Scientist: The target is a response regulatory domain-containing protein from Bacteroidota.

Target sequence: MIPLVMCIDDDSMVQMLSEIIFTDHQFCKEVVKAYDGFSALQYFTDQSKLDSKDQQIPRLVFLDISMPISDGWDFLDKFSKNFPSMQPQSKIIVLSSAIHPEEIEMANAHPLVYKYFSKPLEPKHILALKMDPDFSQYFTVN

Starting minibinder: MRGVRYRIRLPAAGSAASVRDEEYEVTRRIDGEELVIEVAVPPSDSARFLELLYAMFGDSIVRVERIGTVEVPPREPPGVVRSPLRVERIDR

Predicted complex (target, then binder):
């Protein structure tokens, strides 16, 4: 299982239902639920104050880019500028309900975005990530 | 606050652990080959909950039942919450 995953989404029902999918599929050991981009950035700020051996850096981040109050693009920009040493450890997956091709192109072009998924997060996305070369090591045949 | 309680049955994909959500009272168990989830949501959230549930789980939903009402805790402020997933304790 992935040791730590972060979900950035202002919808508490989405956060709860996503955690159920992670649990049912044995995807991760722990979830950090951030309900806005500012709180997510504060988590990384707090980790950066710890010795590296004590830091708990999410290996995978699900980011709802379409959050109305806290812009997911602002999170990407500030994470890029402020936490360069954590970027290789944290793969960011953008979730969007957007039907606009421009938003999809912007997400796919962003250097920190590992993958783009259409909302909602579904079991098929989790199963695909289990087979992904960057994560398949967490899901050995046992 | 009064909430609407739902029971959701899904095909079990694996072992389930207890999930605690501070905004929603959630329990889960395995019953045979089904994952049984019980959740209470505020009545104003009921339609959106069902919409999200079907959007996220789709045709894998075996049954959804409205099983009553219950008092739910007040909604907590937004922020960051860490939730360990219990992988070593498996309920039926």
């Amino acid at each position: 299982m992935i040791p730590l995953v972060m979900c950035i989404d202002d919808d508490s029902m989405v956060q709860m239902l996503s955690e159920i999918i992670f649990t049912d599929h044995q995807f991760c050991k722990e979830v950090v639920k951030a309900y806005d981009g500012f709180s997510a950035l504060q988590y990384f700020t707090d980790q950066s104050k710890l010795d590296s051996k004590d830091q708990q850096i999410p290996r995978l981040v699900f980011l709802d880019i379409s959050m109305p109050i806290s812009d997911g693009w602002d999170f990407l920009d500030k994470f890029s500028k402020n936490f360069p040493s954590m970027q290789p450890q944290s793969k960011i997956i953008v979730l969007s309900s957007a039907i606009h091709p421009e938003e999809i192109e912007m997400a796919n072009a962003h250097p920190l975005v590992y993958k783009y998924f259409s909302k909602p997060l579904e079991p098929k996305h989790i199963l695909a990530l289990k087979m992904d070369p960057d994560f398949s090591q967490y899901f050995t045949v046992n | 606050m009064r909430g609407v309680r739902y029971r959701i049955r899904l095909p079990a994909a694996g072992s389930a652990a207890s999930v605690r959500d501070e905004e929603y009272e959630v329990t889960r168990r395995i019953d045979g080959e089904e994952l049984v989830i019980e959740v209470a949501v505020p009545p104003s959230d009921s339609a959106r909950f069902l919409e999200l549930l079907y959007a996220m789980f789709g045709d894998s939903i075996v049954r959804v039942e409205r099983i009553g009402t219950v008092e739910v805790p007040p909604r907590e402020p937004p922020g960051v919450v860490r939730s360990p997933l219990r992988v070593e304790r498996i309920d039926r």

All structures and binding effects here are inferred by computation, not measured.

What does V19N+Y24F do?

Colleague: It is predicted to bind better and is kept. The binder's Asn19 hydrogen-bonds to target Glu19, which valine only grazed. Phe24 covers target Ser12, Met13 and Met16 as tyrosine did. Either the new bond or a greasier ring beside the methionines could be responsible.

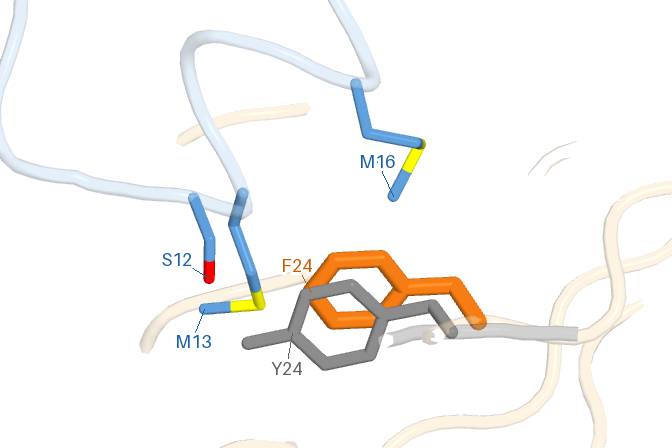
Y24F beside target Ser12, Met13 and Met16, with the old side chain gray, the new one orange and target residues blue. Dashes in these pictures mark polar contacts in a single prediction; only those that persist from model to model count as bonds in the text.

Scientist: What about S15D+D45N+R92K?

Colleague: That is expected to hurt. Asp15 gains a backbone hydrogen bond to target Gln26, Asn45 still touches target Met13, and position 92 stays unengaged. The binder's Arg28 loses its hydrogen bond to target Thr23, but the contacts offer no clear cause.

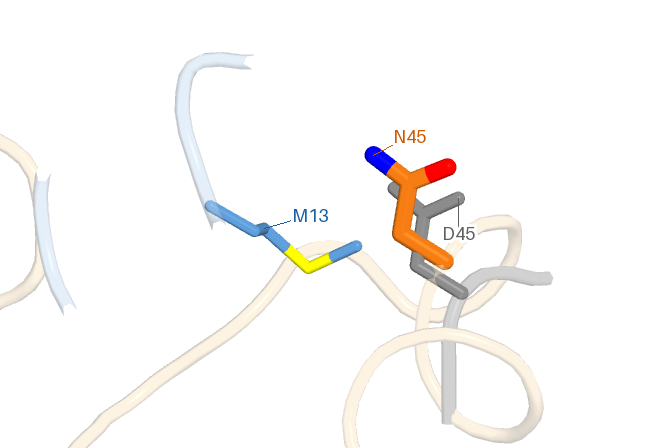
D45N beside target Met13.

Scientist: And F24Y+M56Y?

Colleague: It is inferior by the score. Tyr24 adds a hydrogen bond to the target's Met13 backbone. In the binder's helix, Tyr56 bonds to target Ser18 but gives up methionine's contact with Ile21, while binder Leu52 leaves target Val14. The new bonds may not repay the lost hydrophobic contact.

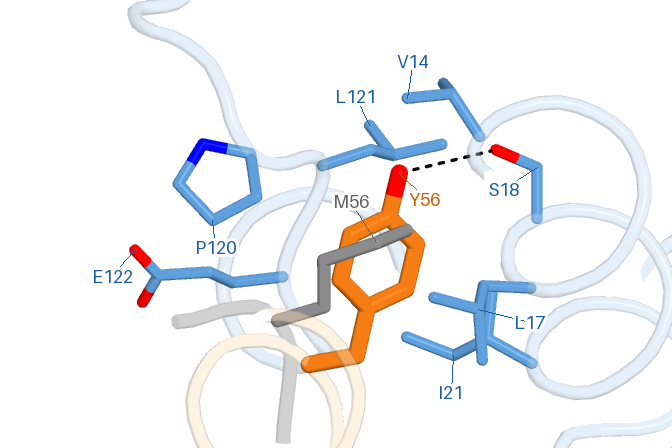
M56Y among target Leu17, Ser18, Ile21 and Pro120.

Scientist: How does D21F+F49L+M56Q fare?

Colleague: It is predicted to bind far worse, with no reliable placement on the target. Previously, Asp21 formed a salt bridge with target Lys33, Phe49 lay against Met13 and Met16, and Met56 against Leu17, Ile21 and Pro120. Disturbing them together may remove too much support.

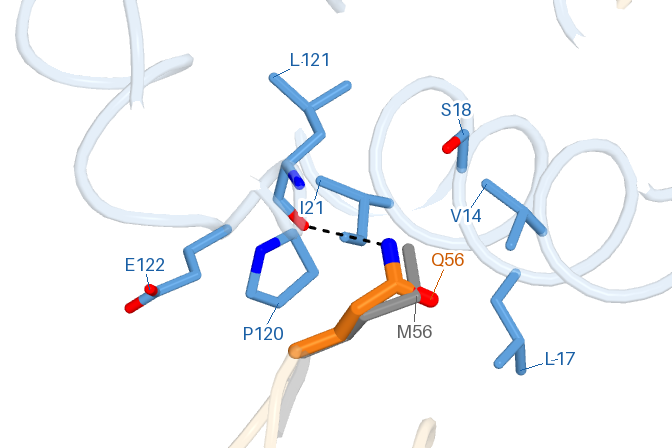
M56Q near target Leu17, Ile21 and Pro120.

Scientist: Next is L53A+D91N+R92K.

Colleague: This is expected to hurt. Ala53, like leucine, only brushes target Leu17, Asn91 loses a faint contact with target Met1, and Lys92 finds no partner. The binder's Ala13 also leaves target Asp24. These small changes don't readily explain the result.

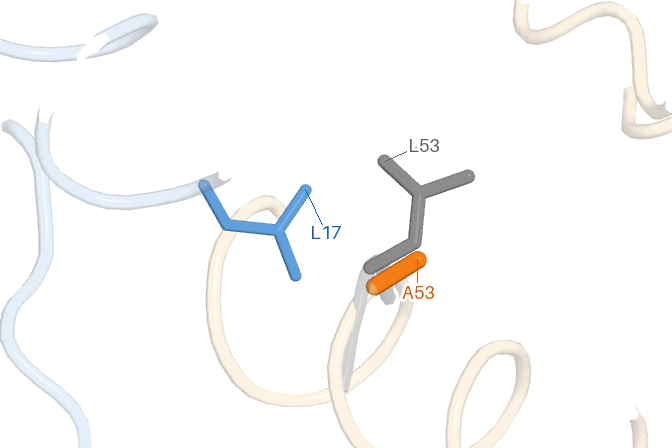
L53A near target Leu17.

Scientist: What happens with M56N+S83D?

Colleague: Predicted binding is far worse, and the complex becomes uncertain. Asparagine is short and polar for the hydrophobic patch under Met56. Ser83 hydrogen-bonded to target Glu19, which an aspartate could repel. Either may contribute.

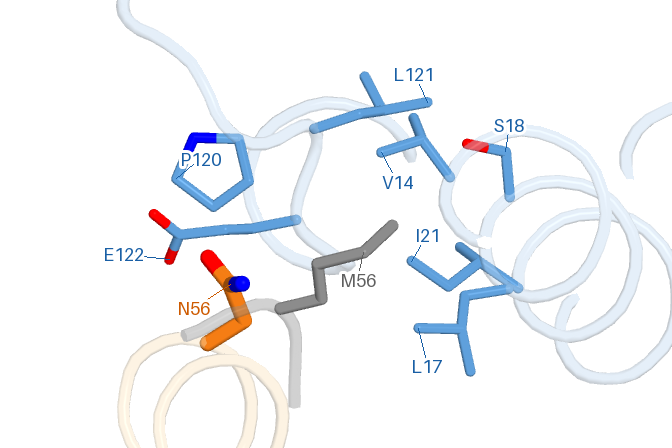
M56N laid onto the earlier design's pose, near target Leu17, Ile21 and Pro120.

Scientist: And I37F+M56H?

Colleague: It is about level by the score and isn't kept. Phe37 meets target Ile20 as isoleucine did. His56 retains methionine's partners and adds target Val14, while the binder's Phe57 trades target Ile20 for Pro123. Methionine is apparently not the only way to cover this patch.

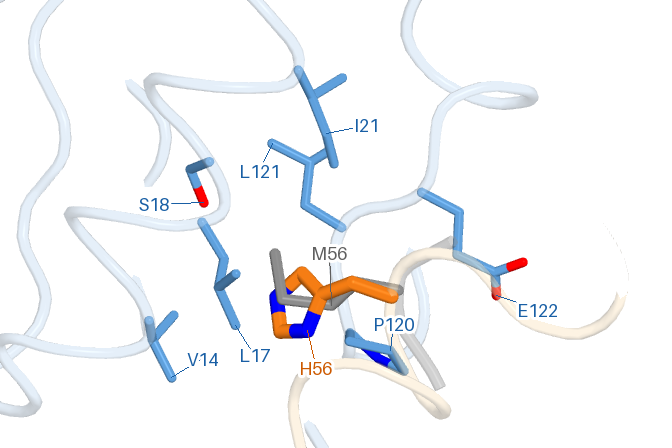
M56H among target Val14, Leu17, Ile21 and Pro120.

Scientist: What of D21E+M56L?

Colleague: It is expected to hurt greatly, leaving no dependable binding geometry. Both substitutions preserve chemistry, so shape may matter. A longer acid could miss target Lys33 or crowd Glu19, and branched leucine could fit methionine's site poorly.

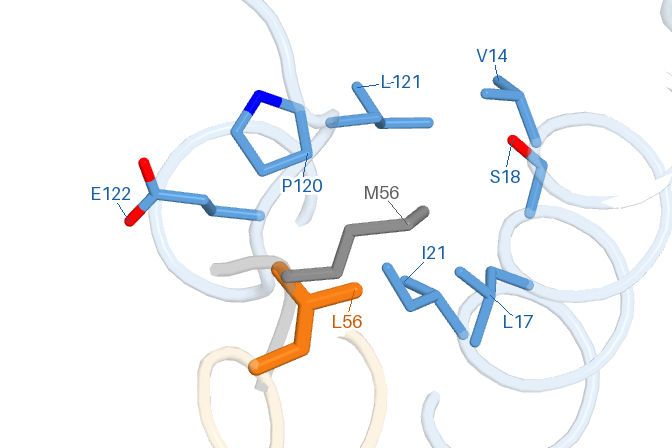
M56L near target Leu17, Ile21 and Pro120.

Scientist: What does L85I do alone?

Colleague: It is superior by the score and carries forward. In the binder's tail, Ile85 keeps the backbone hydrogen bond to target Lys29 and adds contact with Phe22, Thr23 and Val31. Branching nearer the backbone may suit this extended segment and its largely hydrophobic site.

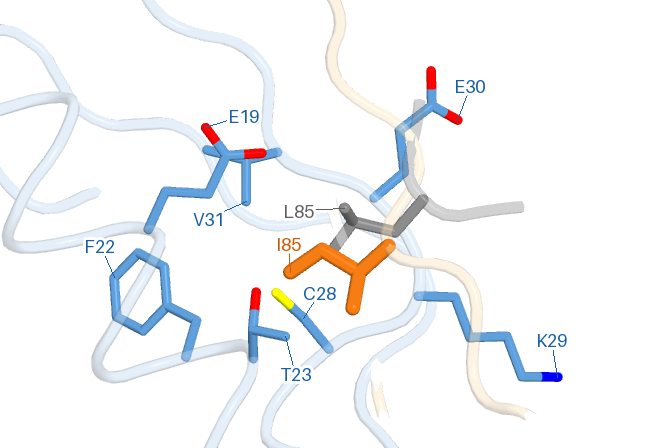
L85I beside target Phe22, Thr23, Lys29 and Val31.

Scientist: How about F24D+V81Y?

Colleague: That is predicted to bind worse. The binder's Asp24 abandons target Ser12, Met13 and Met16. Tyr81 keeps its backbone bond to target Lys33 but no longer nestles against it, and binder Asp21 loses its salt bridge there. Uncovering the methionines is a plausible cost.

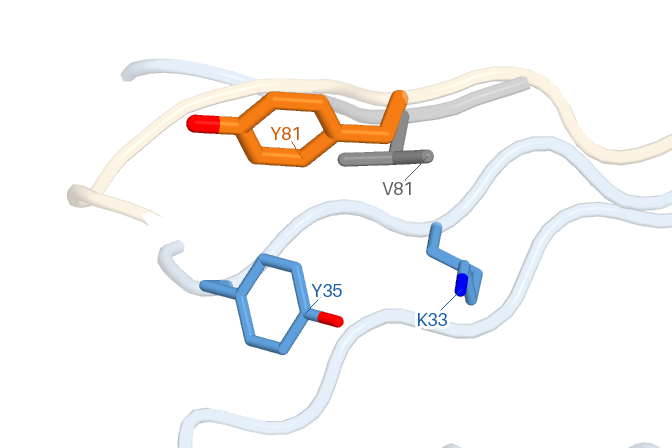
V81Y beside target Lys33 and Tyr35.

Scientist: And S15P+R28M?

Colleague: This is expected to help and joins the best design so far. Pro15 rests against target Gln26 instead of hydrogen-bonding to it, and may stiffen its loop. Met28, on a binder strand, gives up a salt bridge with target Asp24 but reaches Ile20 while keeping Thr23. Binder Val26 also meets Ile20, so hydrophobic cover may outweigh the lost bridge.

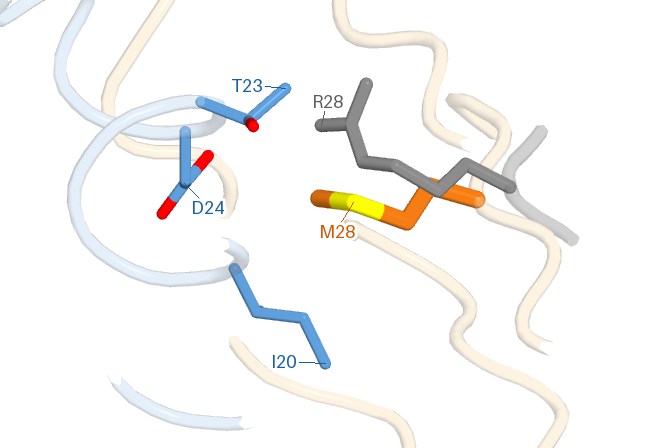
R28M beside target Ile20, Thr23 and Asp24.

Scientist: What comes of A13V+D45R+F57W?

Colleague: Predicted binding hardly changes, so it is set aside. Val13 keeps alanine's contacts with target Asp24 and His25. Arg45 adds a salt bridge to target Asp11 and a hydrogen bond to Ser12, and Trp57 extends onto target Leu17 and Ile20. Why these gains bring no benefit is unclear.

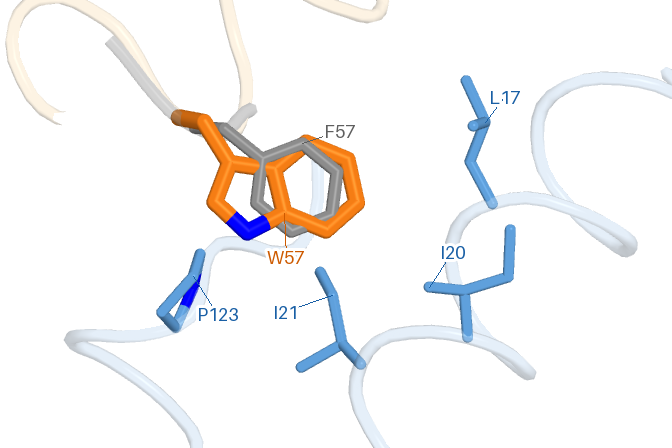
F57W among target Leu17, Ile20, Ile21 and Pro123.

Scientist: Then V39A+V81T+R82Q?

Colleague: It is predicted to bind better and is kept. All three positions lose their target contacts: 39 with Met16, 81 with Lys33 and Tyr35, and 82 with Glu30, Val32 and Gln56. However, the pose shifts and the tail slides along the target. Binder Ile90 takes over Ile85's site, while Arg86 and Glu88 pair with the backbone of target Lys33 and Val31. This new alignment may explain the gain.

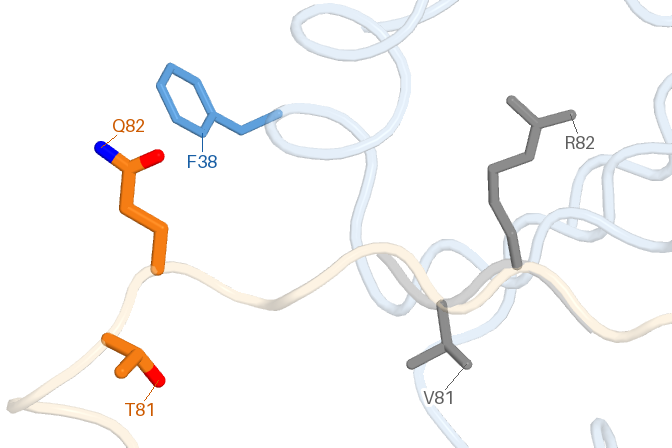
R82Q and V81T near target Phe38, with the old binder laid onto the new pose.

Scientist: What about F24Y+S60R+P84R?

Colleague: It is far inferior by the score. Tyr24 adds a hydrogen bond to target Ser12. Previously unengaged positions 60 and 84 now form salt bridges with target Asp24 and Glu30, respectively. These contacts don't explain the drop, though losing proline might loosen the tail.

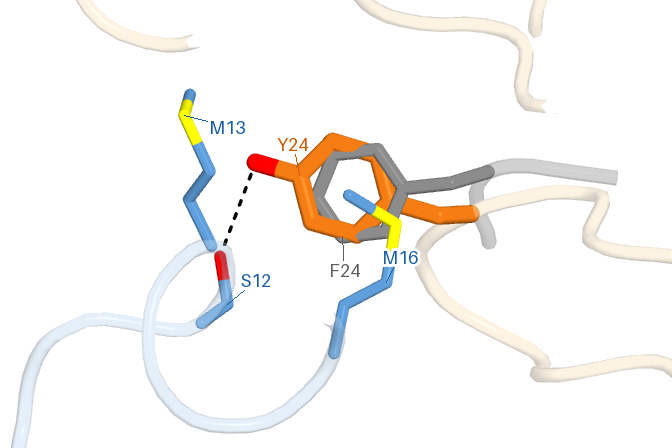
F24Y beside target Ser12, Met13 and Met16.

Scientist: And L35M+Q82Y+I90Q?

Colleague: That is expected to hurt. Met35 touches target Asp24 as leucine did, and Tyr82 gains target Val32 and Tyr43 as the pose shifts. Gln90 loses isoleucine's hold on target Phe22, Thr23 and Val31, and its backbone bond to Lys29. A polar residue probably anchors the tail poorly there.

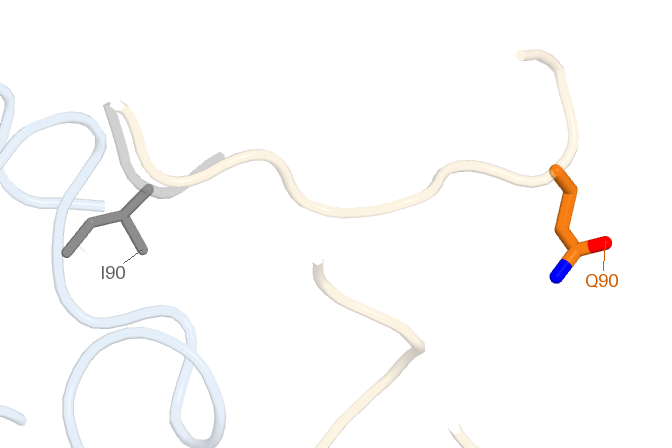
I90Q, with the old binder laid onto the new pose and no target residue close enough to draw.

Scientist: How does A12E+D91L do?

Colleague: It is predicted to bind much worse, with no trustworthy arrangement of the pair. Ala12 sat at the edge of target Asp24, where glutamate could be repelled. Asp91 touched target Met1, and its charge may have suited that chain end better than leucine does.

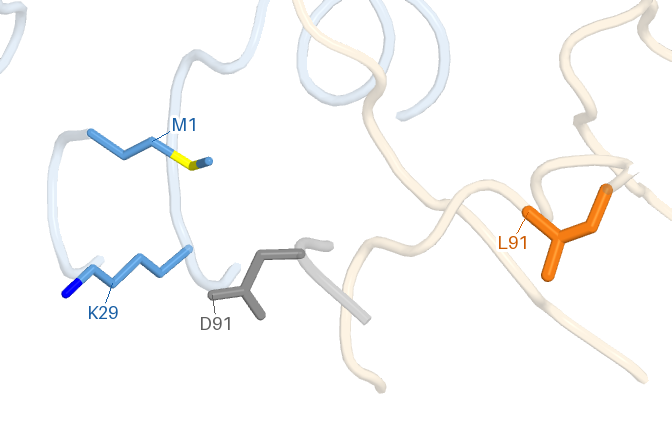
D91L laid onto the earlier design's pose, near target Met1 and Lys29.

Scientist: What about L35F+R48Y?

Colleague: This is expected to hurt badly, and the binder sits differently. Phe35 still touches target Asp24. Tyr48 keeps contact with target Met13 but replaces arginine's salt bridge to Asp11 with a hydrogen bond. That charge pair may have helped orient the helix.

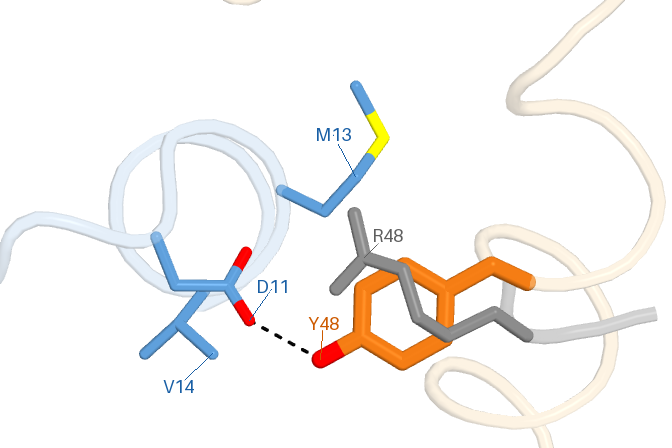
R48Y beside target Asp11, Met13 and Val14.

Scientist: Which design comes out best?

Colleague: The one combining V19N+Y24F+L85I+S15P+R28M+V39A+V81T+R82Q. It is predicted to bind far better than the start, with a confidently modelled interface.

Final sequence: MRGVRYRIRLPAAGPAASNRDEEFEVTMRIDGEELVIEAAVPPSDSARFLELLYAMFGDSIVRVERIGTVEVPPREPPGVTQSPIRVERIDR

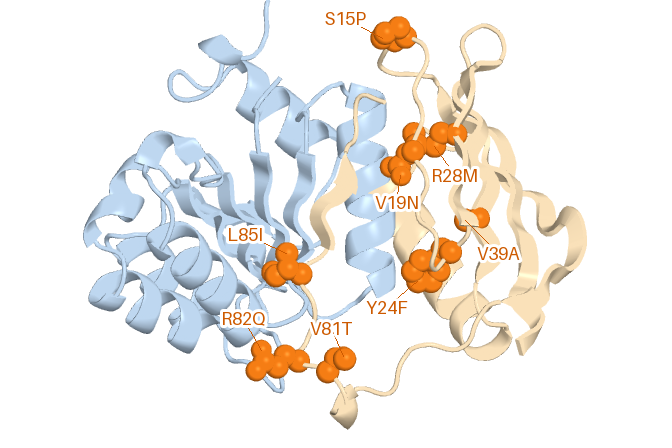
The final complex, with the target pale blue, the binder pale orange and side chains that differ from the start as orange spheres.

Scientist: So what does this target want from a binder?

Colleague: The predictions favor hydrophobic cover along its Ser12 to Asp24 helix. Binder Phe24 and Phe49 cover target Met13 and Met16, and binder Val26, Met28 and Ile37 cover target Ile20. Binder Met56 and Phe57 reach target Leu17, Ile21, Pro120 and Pro123. Around the edges, the favored designs keep a positive residue at 48 for target Asp11 and aspartate at 21 for target Lys33. The tail pairs with the target's backbone from Lys29 to Lys33 and sets an isoleucine, finally Ile90, against target Phe22, Thr23 and Val31.

The predictions lean against tyrosine or aspartate at binder position 24, glutamine at 90, and acids at 12 or, before the tail slides, 83. At 56, only histidine appears in a variant that holds level with methionine. Added salt bridges are no guarantee of a gain. These preferences are tentative, since every step but L85I combines substitutions.